# Fitting a minibinder to a PqqD family protein

A tyrosine stands on one strand of the target, a PqqD family protein from Brevibacillus antibioticus, offering an aromatic ring for packing and a backbone for hydrogen bonding. The starting 84-residue minibinder meets it with a sheet and an N-terminal loop, which continues toward the target's helices. All structures and shifts in binding described here are computed predictions, not measurements.

Target sequence: MNLKYKIMETVSSVDIDGQRYLMDSKTANYFSLDPISIYVWEMLKESNDFETIVIRVVAEYNAQKEDVIVDIQSFIHDLIENGLLKVVS

Starting binder: MIKLYAEKVKRKYKFEYGNYVVRAYIIKHNKGIIVAVFVEDKDDEDDLSFYYLYVKDGKIEVFAENGNEEIEDYVIEKAKELAK

Computed backbone of the complex, before any changes:
């Protein structure tokens, strides 16, 4: 199953002192991202689908595909649970 | 690691400036303070401006997304007050 996503319009991001933050303008919640998560976030902003994101992360970080799938699924789940992202196809 | 780290803001503020609702949040950073300011036009809820002031060692850096020149000076001065 190859899902596509959309970042919610209320979400803003900023890089400060090497740290990426996400803020939702409608809530008091903010979030920080580690470097690999920033890479994934940028691909979500570019409307890449799940399979493409997995392939690029595996290649960029020389990582095990099975581990990347689990981690990206968990990360995307958390983004959706927190109202930052939604599935569009 | 691919993980989303959820945080809670330290302080919240709400102001009105002309036809704008201005929401400000104090965010702790390990080397300073970040003041995040979100501005909503009362007549156009989808027109959001985002400002961030990073206050560290007496220095201030300003970052904006979809900035609005009409309110920018007010936002920056207000954020400086809140960072003290």
């Amino acid at each position: 199953m190859n899902l596509k996503y959309k970042i919610m319009e209320t979400v803003s991001s900023v890089d400060i002192d090497g740290q990426r933050y996400l803020m939702d303008s409608k809530t008091a919640n903010y979030f920080s991202l580690d470097p690999i998560s920033i890479y994934v976030w940028e691909m979500l902003k570019e409307s890449n689908d799940f399979e493409t994101i997995v392939i690029r992360v595996v290649a960029e970080y020389n990582a095990q595909k099975e581990d990347v799938i689990v981690d990206i699924q968990s990360f995307i789940h958390d983004l959706i649970e927190n109202g930052l992202l939604k599935v569009v196809s | 690691m691919i993980k989303l780290y959820a945080e809670k803001v330290k302080r919240k503020y709400k102001f009105e400036y002309g036809n704008y609702v201005v929401r400000a949040y104090i965010i702790k950073h390990n080397k300073g303070i970040i003041v995040a300011v979100f501005v909503e036009d009362k007549d156009d809820e989808d027109d959001l401006s985002f400002y961030y002031l990073y206050v560290k060692d007496g220095k201030i850096e300003v970052f904006a997304e979809n900035g609005n020149e009409e309110i920018e000076d007010y936002v920056i001065e207000k954020a400086k007050e809140l960072a003290k």

Each candidate makes one or more changes to the running best and is compared with it.

## 1. p.Lys8Glu/p.Val9Phe/p.Ile34Pro

These changes bring a large predicted loss, with no reliable placement of the binder. Previously, its loop residue Val9 packed on target Tyr30, Lys8 grazed that residue, and Ile34 in strand 3 lay against target Ile16 and Tyr21. Proline lacks a backbone NH and may disrupt the strand, but the charge reversal or bulky phenylalanine could also contribute.

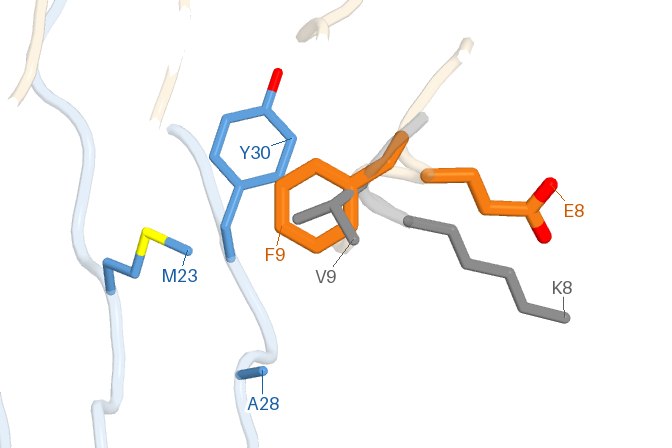
Binder changes p.Lys8Glu/p.Val9Phe near target Met23, Ala28 and Tyr30, with old side chains gray, new ones orange and target residues blue. Only one of the repeated predictions is pictured each time, with dashes for its possible hydrogen bonds; the text goes by what most predictions agree on, which may be fewer bonds.

## 2. p.Phe50Leu/p.Tyr52Asn/p.Phe63Leu

Replacing these aromatic residues in strands 4 and 5 gives a large predicted loss. Binder position 50 leaves target Thr10 and Ser12. Asn52 still hydrogen-bonds to target Ser12 but no longer reaches Met23, while Leu63 keeps target Val14 and Ile16. The smaller side chains probably cover the target's strands less well, though their effects cannot be separated.

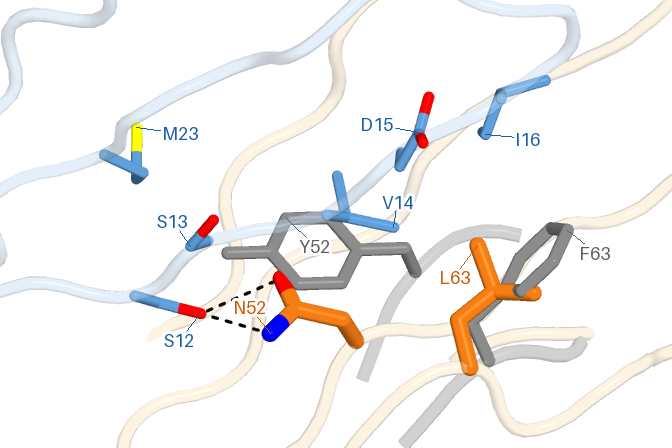
Binder changes p.Tyr52Asn/p.Phe63Leu beside target Ser12, Val14, Ile16 and Met23.

## 3. p.Leu4Val/p.Lys8Trp/p.Phe50Leu

The predicted loss is large, and the binder's position becomes uncertain. Its loop residue Leu4 had nestled among target Phe31, Phe75, Asp78, Leu79 and Leu84. Valine may be too short for this mostly hydrophobic pocket, but the added bulk at position 8 and the missing ring at 50 are also possible causes.

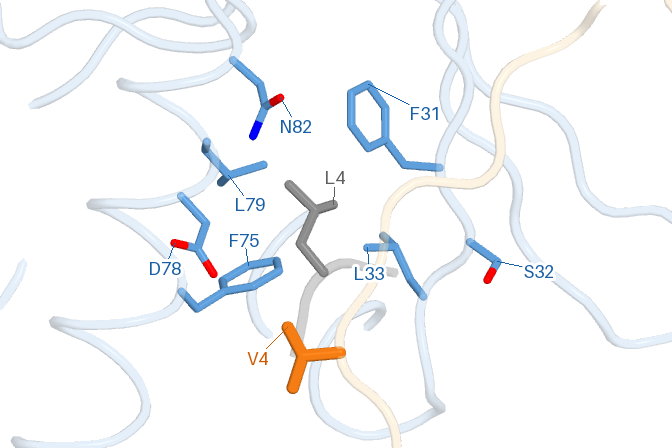
Binder change p.Leu4Val, laid onto the earlier design's pose, near target Phe31, Phe75 and Leu79.

## 4. p.Tyr5Lys

Predicted binding is essentially unchanged, and the starting design remains the running best. This binder loop position stops packing on target Ser32 but keeps its backbone hydrogen bond to it. The main chain seems to matter more here than the ring.

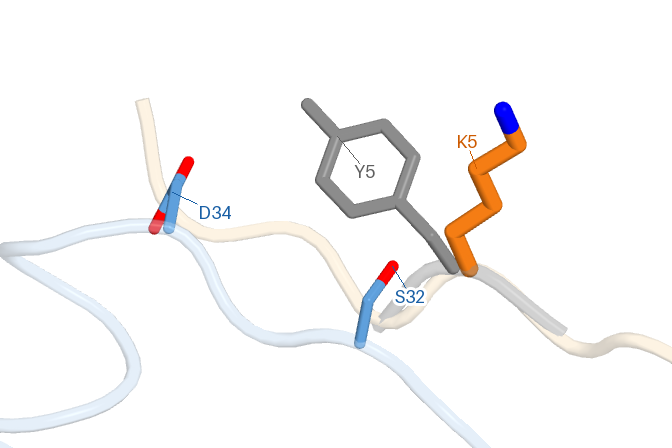
Binder change p.Tyr5Lys beside target Ser32 and Asp34.

## 5. p.Ala6Gly/p.Arg23Glu/p.Tyr54Phe

Together these produce a predicted loss. In the binder's loop, Gly6 only brushes target Phe31, where alanine packed. In strand 4, Phe54 retains target Ile16 but, lacking the hydroxyl, loses Asp17. Binder position 23 remains marginal to target Ser25. A looser loop or the missing polar group could be responsible, although the charge reversal is not excluded.

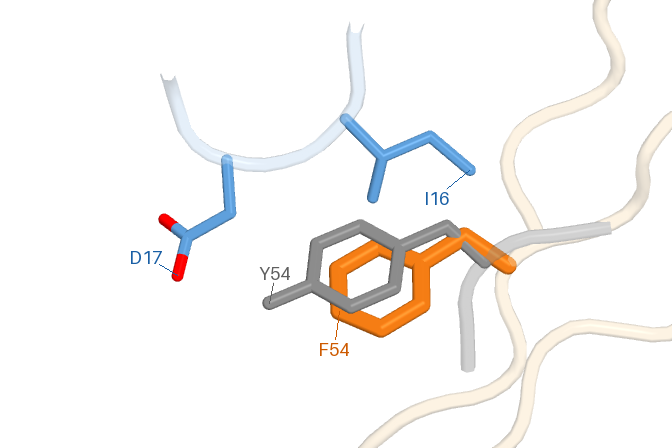
Binder change p.Tyr54Phe beside target Ile16 and Asp17.

## 6. p.Leu4Ile

The prediction is about level, so leucine stays. Binder Ile4 keeps target Phe31, Phe75 and Asp78, and trades Leu79 and Leu84 for Leu33. The pocket apparently accepts either shape of a hydrophobic side chain this size.

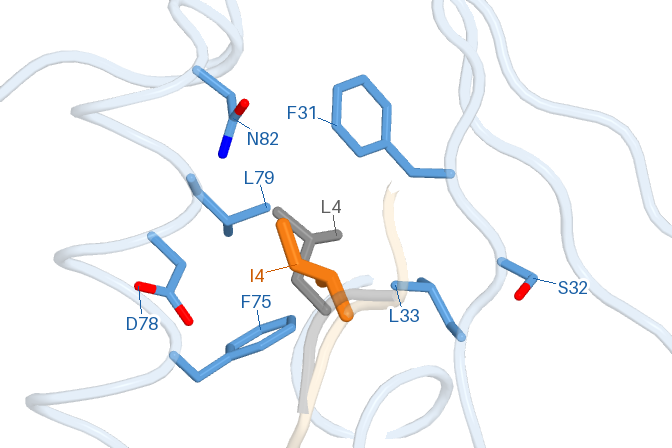
Binder change p.Leu4Ile among target Phe31, Leu33, Phe75 and Leu79.

## 7. p.Ile27Val

Shortening this strand 2 residue is neutral in the prediction, and the change is not kept. Binder Val27 loses target Met23 but still packs on Tyr30, suggesting that a compact, branched side chain suffices.

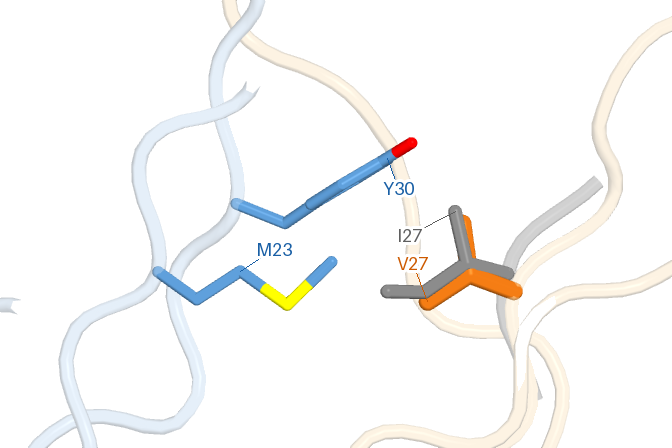
Binder change p.Ile27Val near target Met23 and Tyr30.

## 8. p.His29Trp

A predicted loss follows. Binder His29, in strand 2, packed on target Asp17 and Tyr21 and hydrogen-bonded to the latter. Tryptophan keeps only the Tyr21 packing, and a new salt bridge from binder Lys56 to target Asp17 does not compensate. This polar edge seems better suited to histidine's small ring, which can both donate and accept hydrogen bonds.

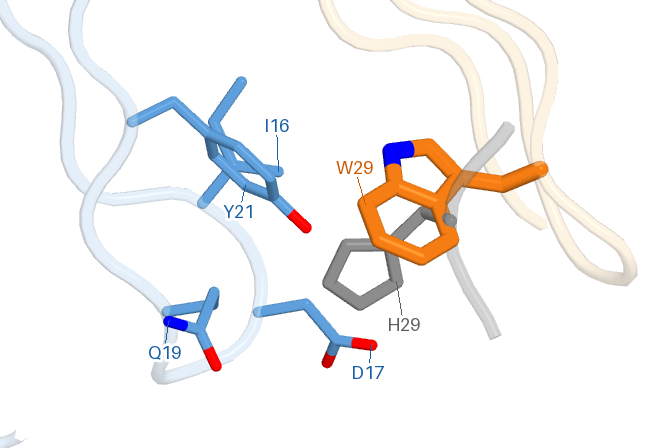
Binder change p.His29Trp near target Ile16, Asp17, Gln19 and Tyr21.

## 9. p.Tyr52Trp

This candidate shows a predicted gain and becomes the running best. Tyrosine in the binder's strand 4 hydrogen-bonded to target Ser12 and packed on Val14 and Met23. Tryptophan preserves those interactions and extends the packing to target Ser12, Ser13, Tyr21, Leu22 and Tyr30. The broad indole probably fills the space over the target's strands more completely while still offering a hydrogen-bond donor.

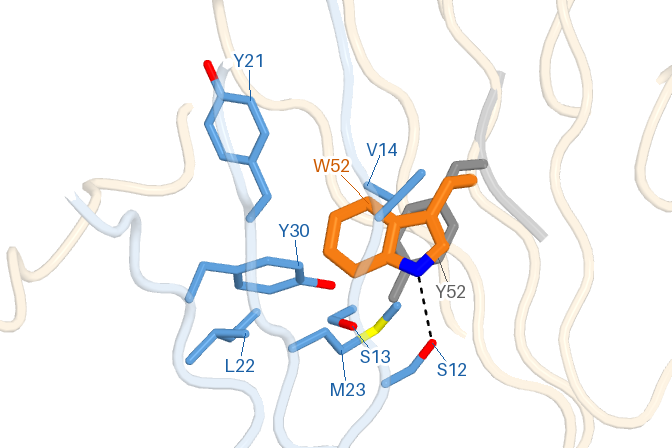
Binder change p.Tyr52Trp against target Ser12, Val14, Tyr21, Met23 and Tyr30.

## 10. p.Lys3Pro/p.Asn30Val/p.Asp57Gly

The result is a predicted gain, and all three loop changes carry forward. Binder Pro3 keeps the backbone hydrogen bond to target Ser37 and adds packing on Asp34, while binder Ile2 settles against target Val40. Binder positions 30 and 57 have no lasting target contact before or after. Proline may stiffen the loop in a useful shape, but the other changes could act through the fold, so the credit belongs to the group.

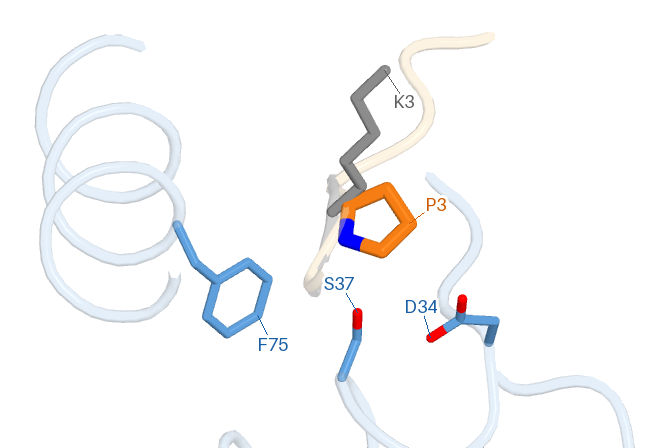
Binder change p.Lys3Pro near target Asp34, Ser37 and Phe75.

## 11. p.Tyr25His

Histidine yields a predicted gain and joins the running best. The tyrosine in the binder's strand 2 packed on target Met23 and Ala28; His25 instead packs on target Tyr30 and hydrogen-bonds to it. Binder Val9 and Ala36 also close on Tyr30, although binder Ala6 leaves target Phe31. The smaller polar ring appears to allow a snugger fit around the target tyrosine.

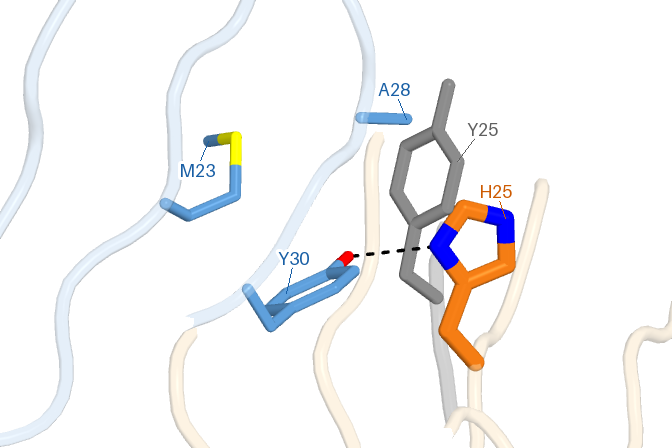
Binder change p.Tyr25His near target Met23, Ala28 and Tyr30.

## 12. p.Ala36Asp

This single change causes a large predicted loss. Binder Ala36, in strand 3, packed on target Tyr30, whereas aspartate lies against target Met23. Burying a carboxylate among largely nonpolar groups strips away its water, which probably explains the cost.

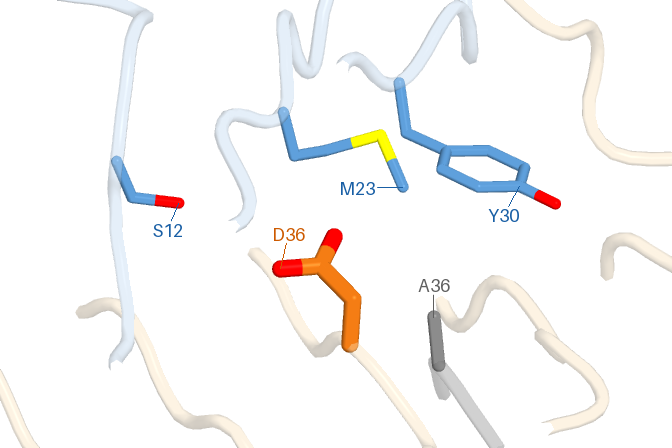
Binder change p.Ala36Asp near target Ser12, Met23 and Tyr30.

## 13. p.Glu65Ser

With serine, the predicted loss is large. Binder Glu65 reached from strand 5 to pack on target Ser12 and hydrogen-bond to it. Serine makes no steady contact, and binder Trp52 also stops packing on Ser12. A long hydrogen-bond acceptor seems to secure this edge of the interface.

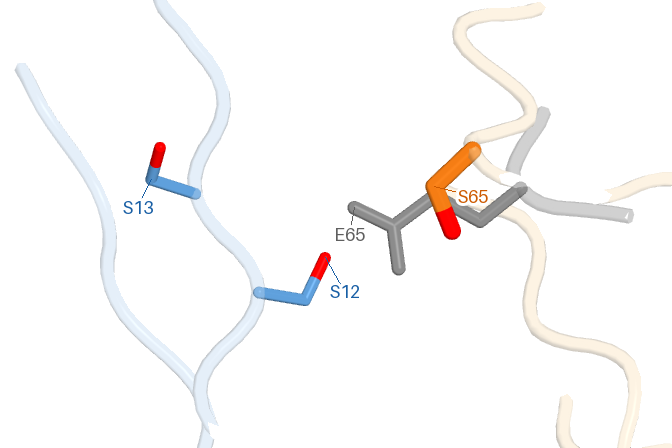
Binder change p.Glu65Ser beside target Ser12 and Ser13.

## 14. p.Tyr5Trp/p.Trp52Phe/p.Lys56Arg

A large predicted loss accompanies this combination. Binder Phe52 still packs on the target's strands but has no donor for target Ser12. Binder Trp5 loses the backbone bond to target Ser32, and Arg56 gives up a faint contact with target Asp17. Either missing hydrogen bond could matter, and neither is tested alone here.

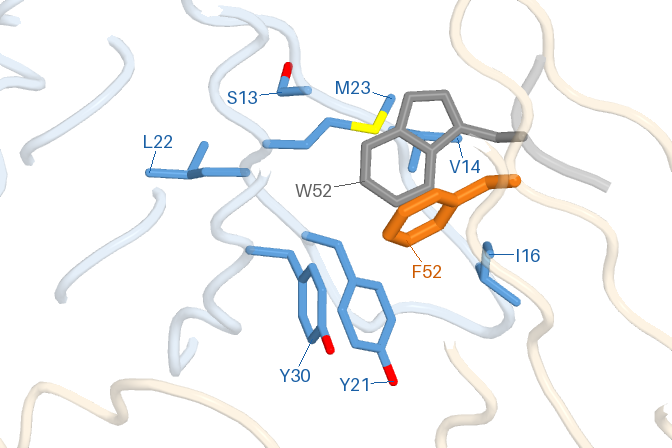
Binder change p.Trp52Phe near target Val14, Ile16, Tyr21, Met23 and Tyr30.

## 15. p.Ile27Trp

Enlarging this residue leads to a predicted loss. Binder Trp27 adds target Tyr21 to the existing Tyr30 contact, but binder Trp52 stops packing on target Ser12 and Tyr30, and binder His29 loses its bond to target Asp17. The extra bulk likely displaces useful neighbors.

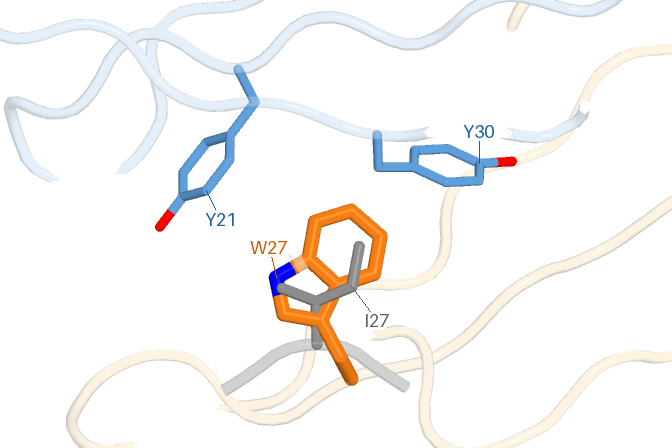
Binder change p.Ile27Trp beside target Tyr21 and Tyr30.

## 16. p.Met1Gly

There is no appreciable predicted difference, and methionine is retained. The binder's first residue loses its backbone hydrogen bond to target Asp71, and glycine only skims target Ile36 and Asp71. This terminal bond appears to contribute little.

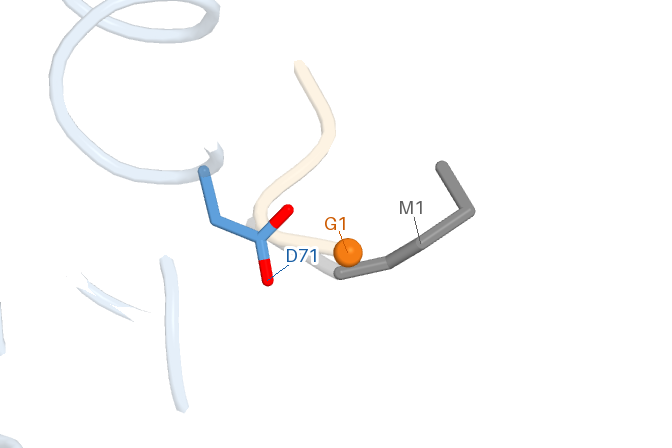
Binder change p.Met1Gly beside target Asp71.

## 17. p.Ile27Ala

Alanine registers a predicted loss. It still touches target Tyr30, but binder His25 loses both its packing and its hydrogen bond there. Since valine was tolerated in an earlier background and tryptophan was unfavorable, binder position 27 probably needs moderate bulk to support the arrangement around the tyrosine.

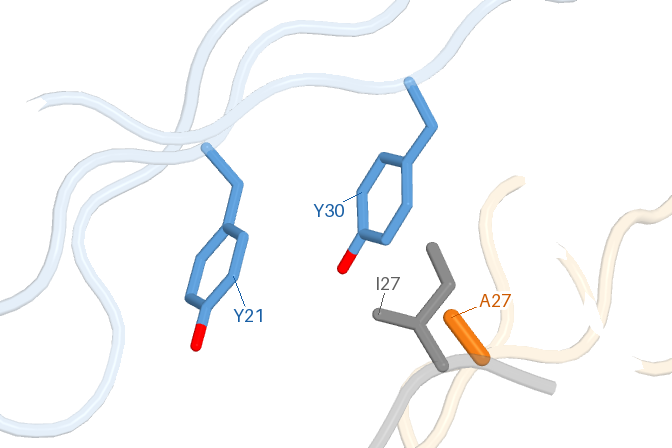
Binder change p.Ile27Ala beside target Tyr21 and Tyr30.

## 18. p.Lys31Ile/p.Phe63Met/p.Glu65Lys

These changes incur a large predicted loss. Binder loop position 31 stays peripheral to target Asp17, and Met63 adds target Ile16 to its Val14 packing. Binder Lys65, long but unable to accept a hydrogen bond through its charged side chain, loses target Ser12. Removing glutamate is the likeliest cause, given the serine result, though the other changes may contribute.

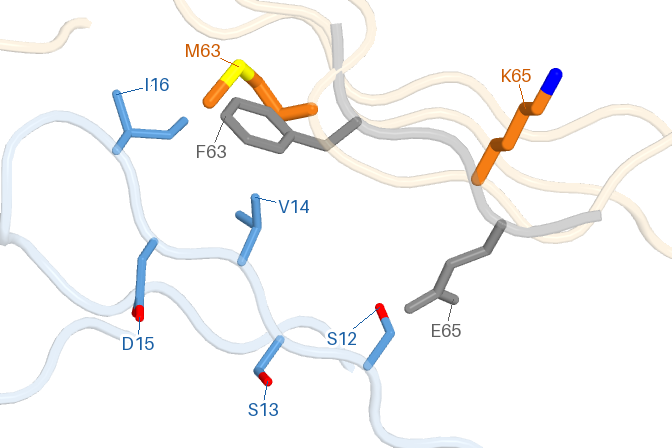
Binder changes p.Phe63Met/p.Glu65Lys near target Ser12, Val14 and Ile16.

## 19. p.Val9Ala/p.Trp52Arg/p.Tyr54Trp

The outcome is a large predicted loss, with no dependable model of the complex. Binder Val9 had packed on target Tyr30, Trp52 had spanned the target's strands, and Tyr54 had packed on target Ile16 and hydrogen-bonded to Asp17. Arginine may be poorly suited to the hydrophobic patch at target Val14 and Met23, but no single change can be blamed.

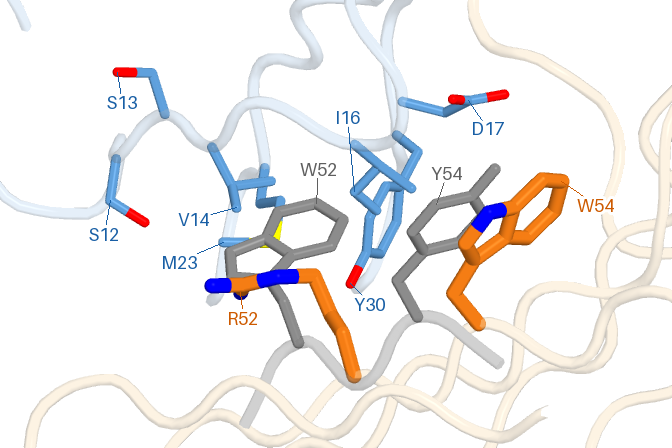
Binder changes p.Trp52Arg/p.Tyr54Trp near target Ser12, Val14, Asp17 and Met23.

## The resulting design

The overall best is candidate 11, carrying p.Lys3Pro/p.Tyr25His/p.Asn30Val/p.Tyr52Trp/p.Asp57Gly. It shows a large predicted gain over the start, and its interface is modelled with confidence.

Final binder: MIPLYAEKVKRKYKFEYGNYVVRAHIIKHVKGIIVAVFVEDKDDEDDLSFYWLYVKGGKIEVFAENGNEEIEDYVIEKAKELAK

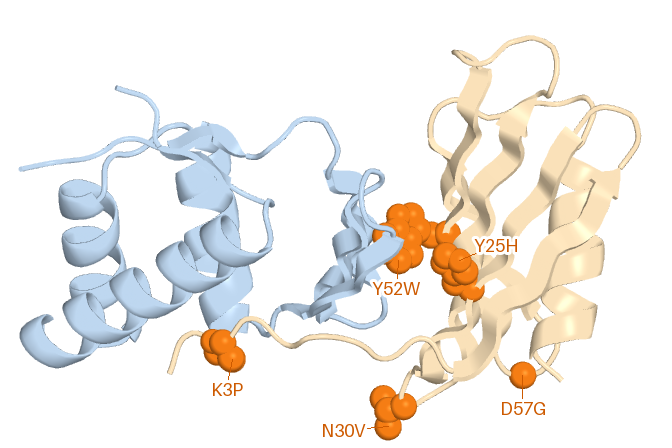
The whole final complex, with the target pale blue, the binder pale orange and side chains that differ from the start as orange spheres.

## What the target wants from a binder

On the target's strands, the predictions favor a broad aromatic with a hydrogen-bond donor, binder Trp52, covering target Val14, Met23 and Tyr30 while bonding to Ser12. Binder Glu65 supplies a long acceptor for the same serine. Around target Tyr30, they favor a close fit: histidine at binder position 25, a medium branched residue at 27 and a small nonpolar one at 36. Near target Asp17 and Tyr21, they favor binder His29 and, less certainly, Tyr54.

In the binder's loop, the models support leucine or isoleucine at position 4 for the pocket at target Phe31 and Phe75, with Ile2 against the helices and backbone bonds from positions 3, 5 and 7. Binder positions 1 and 5 tolerate some variation.

The predictions disfavor a buried acid at binder position 36, tryptophan at 27 or 29, alanine at 27, and removal of the glutamate at 65.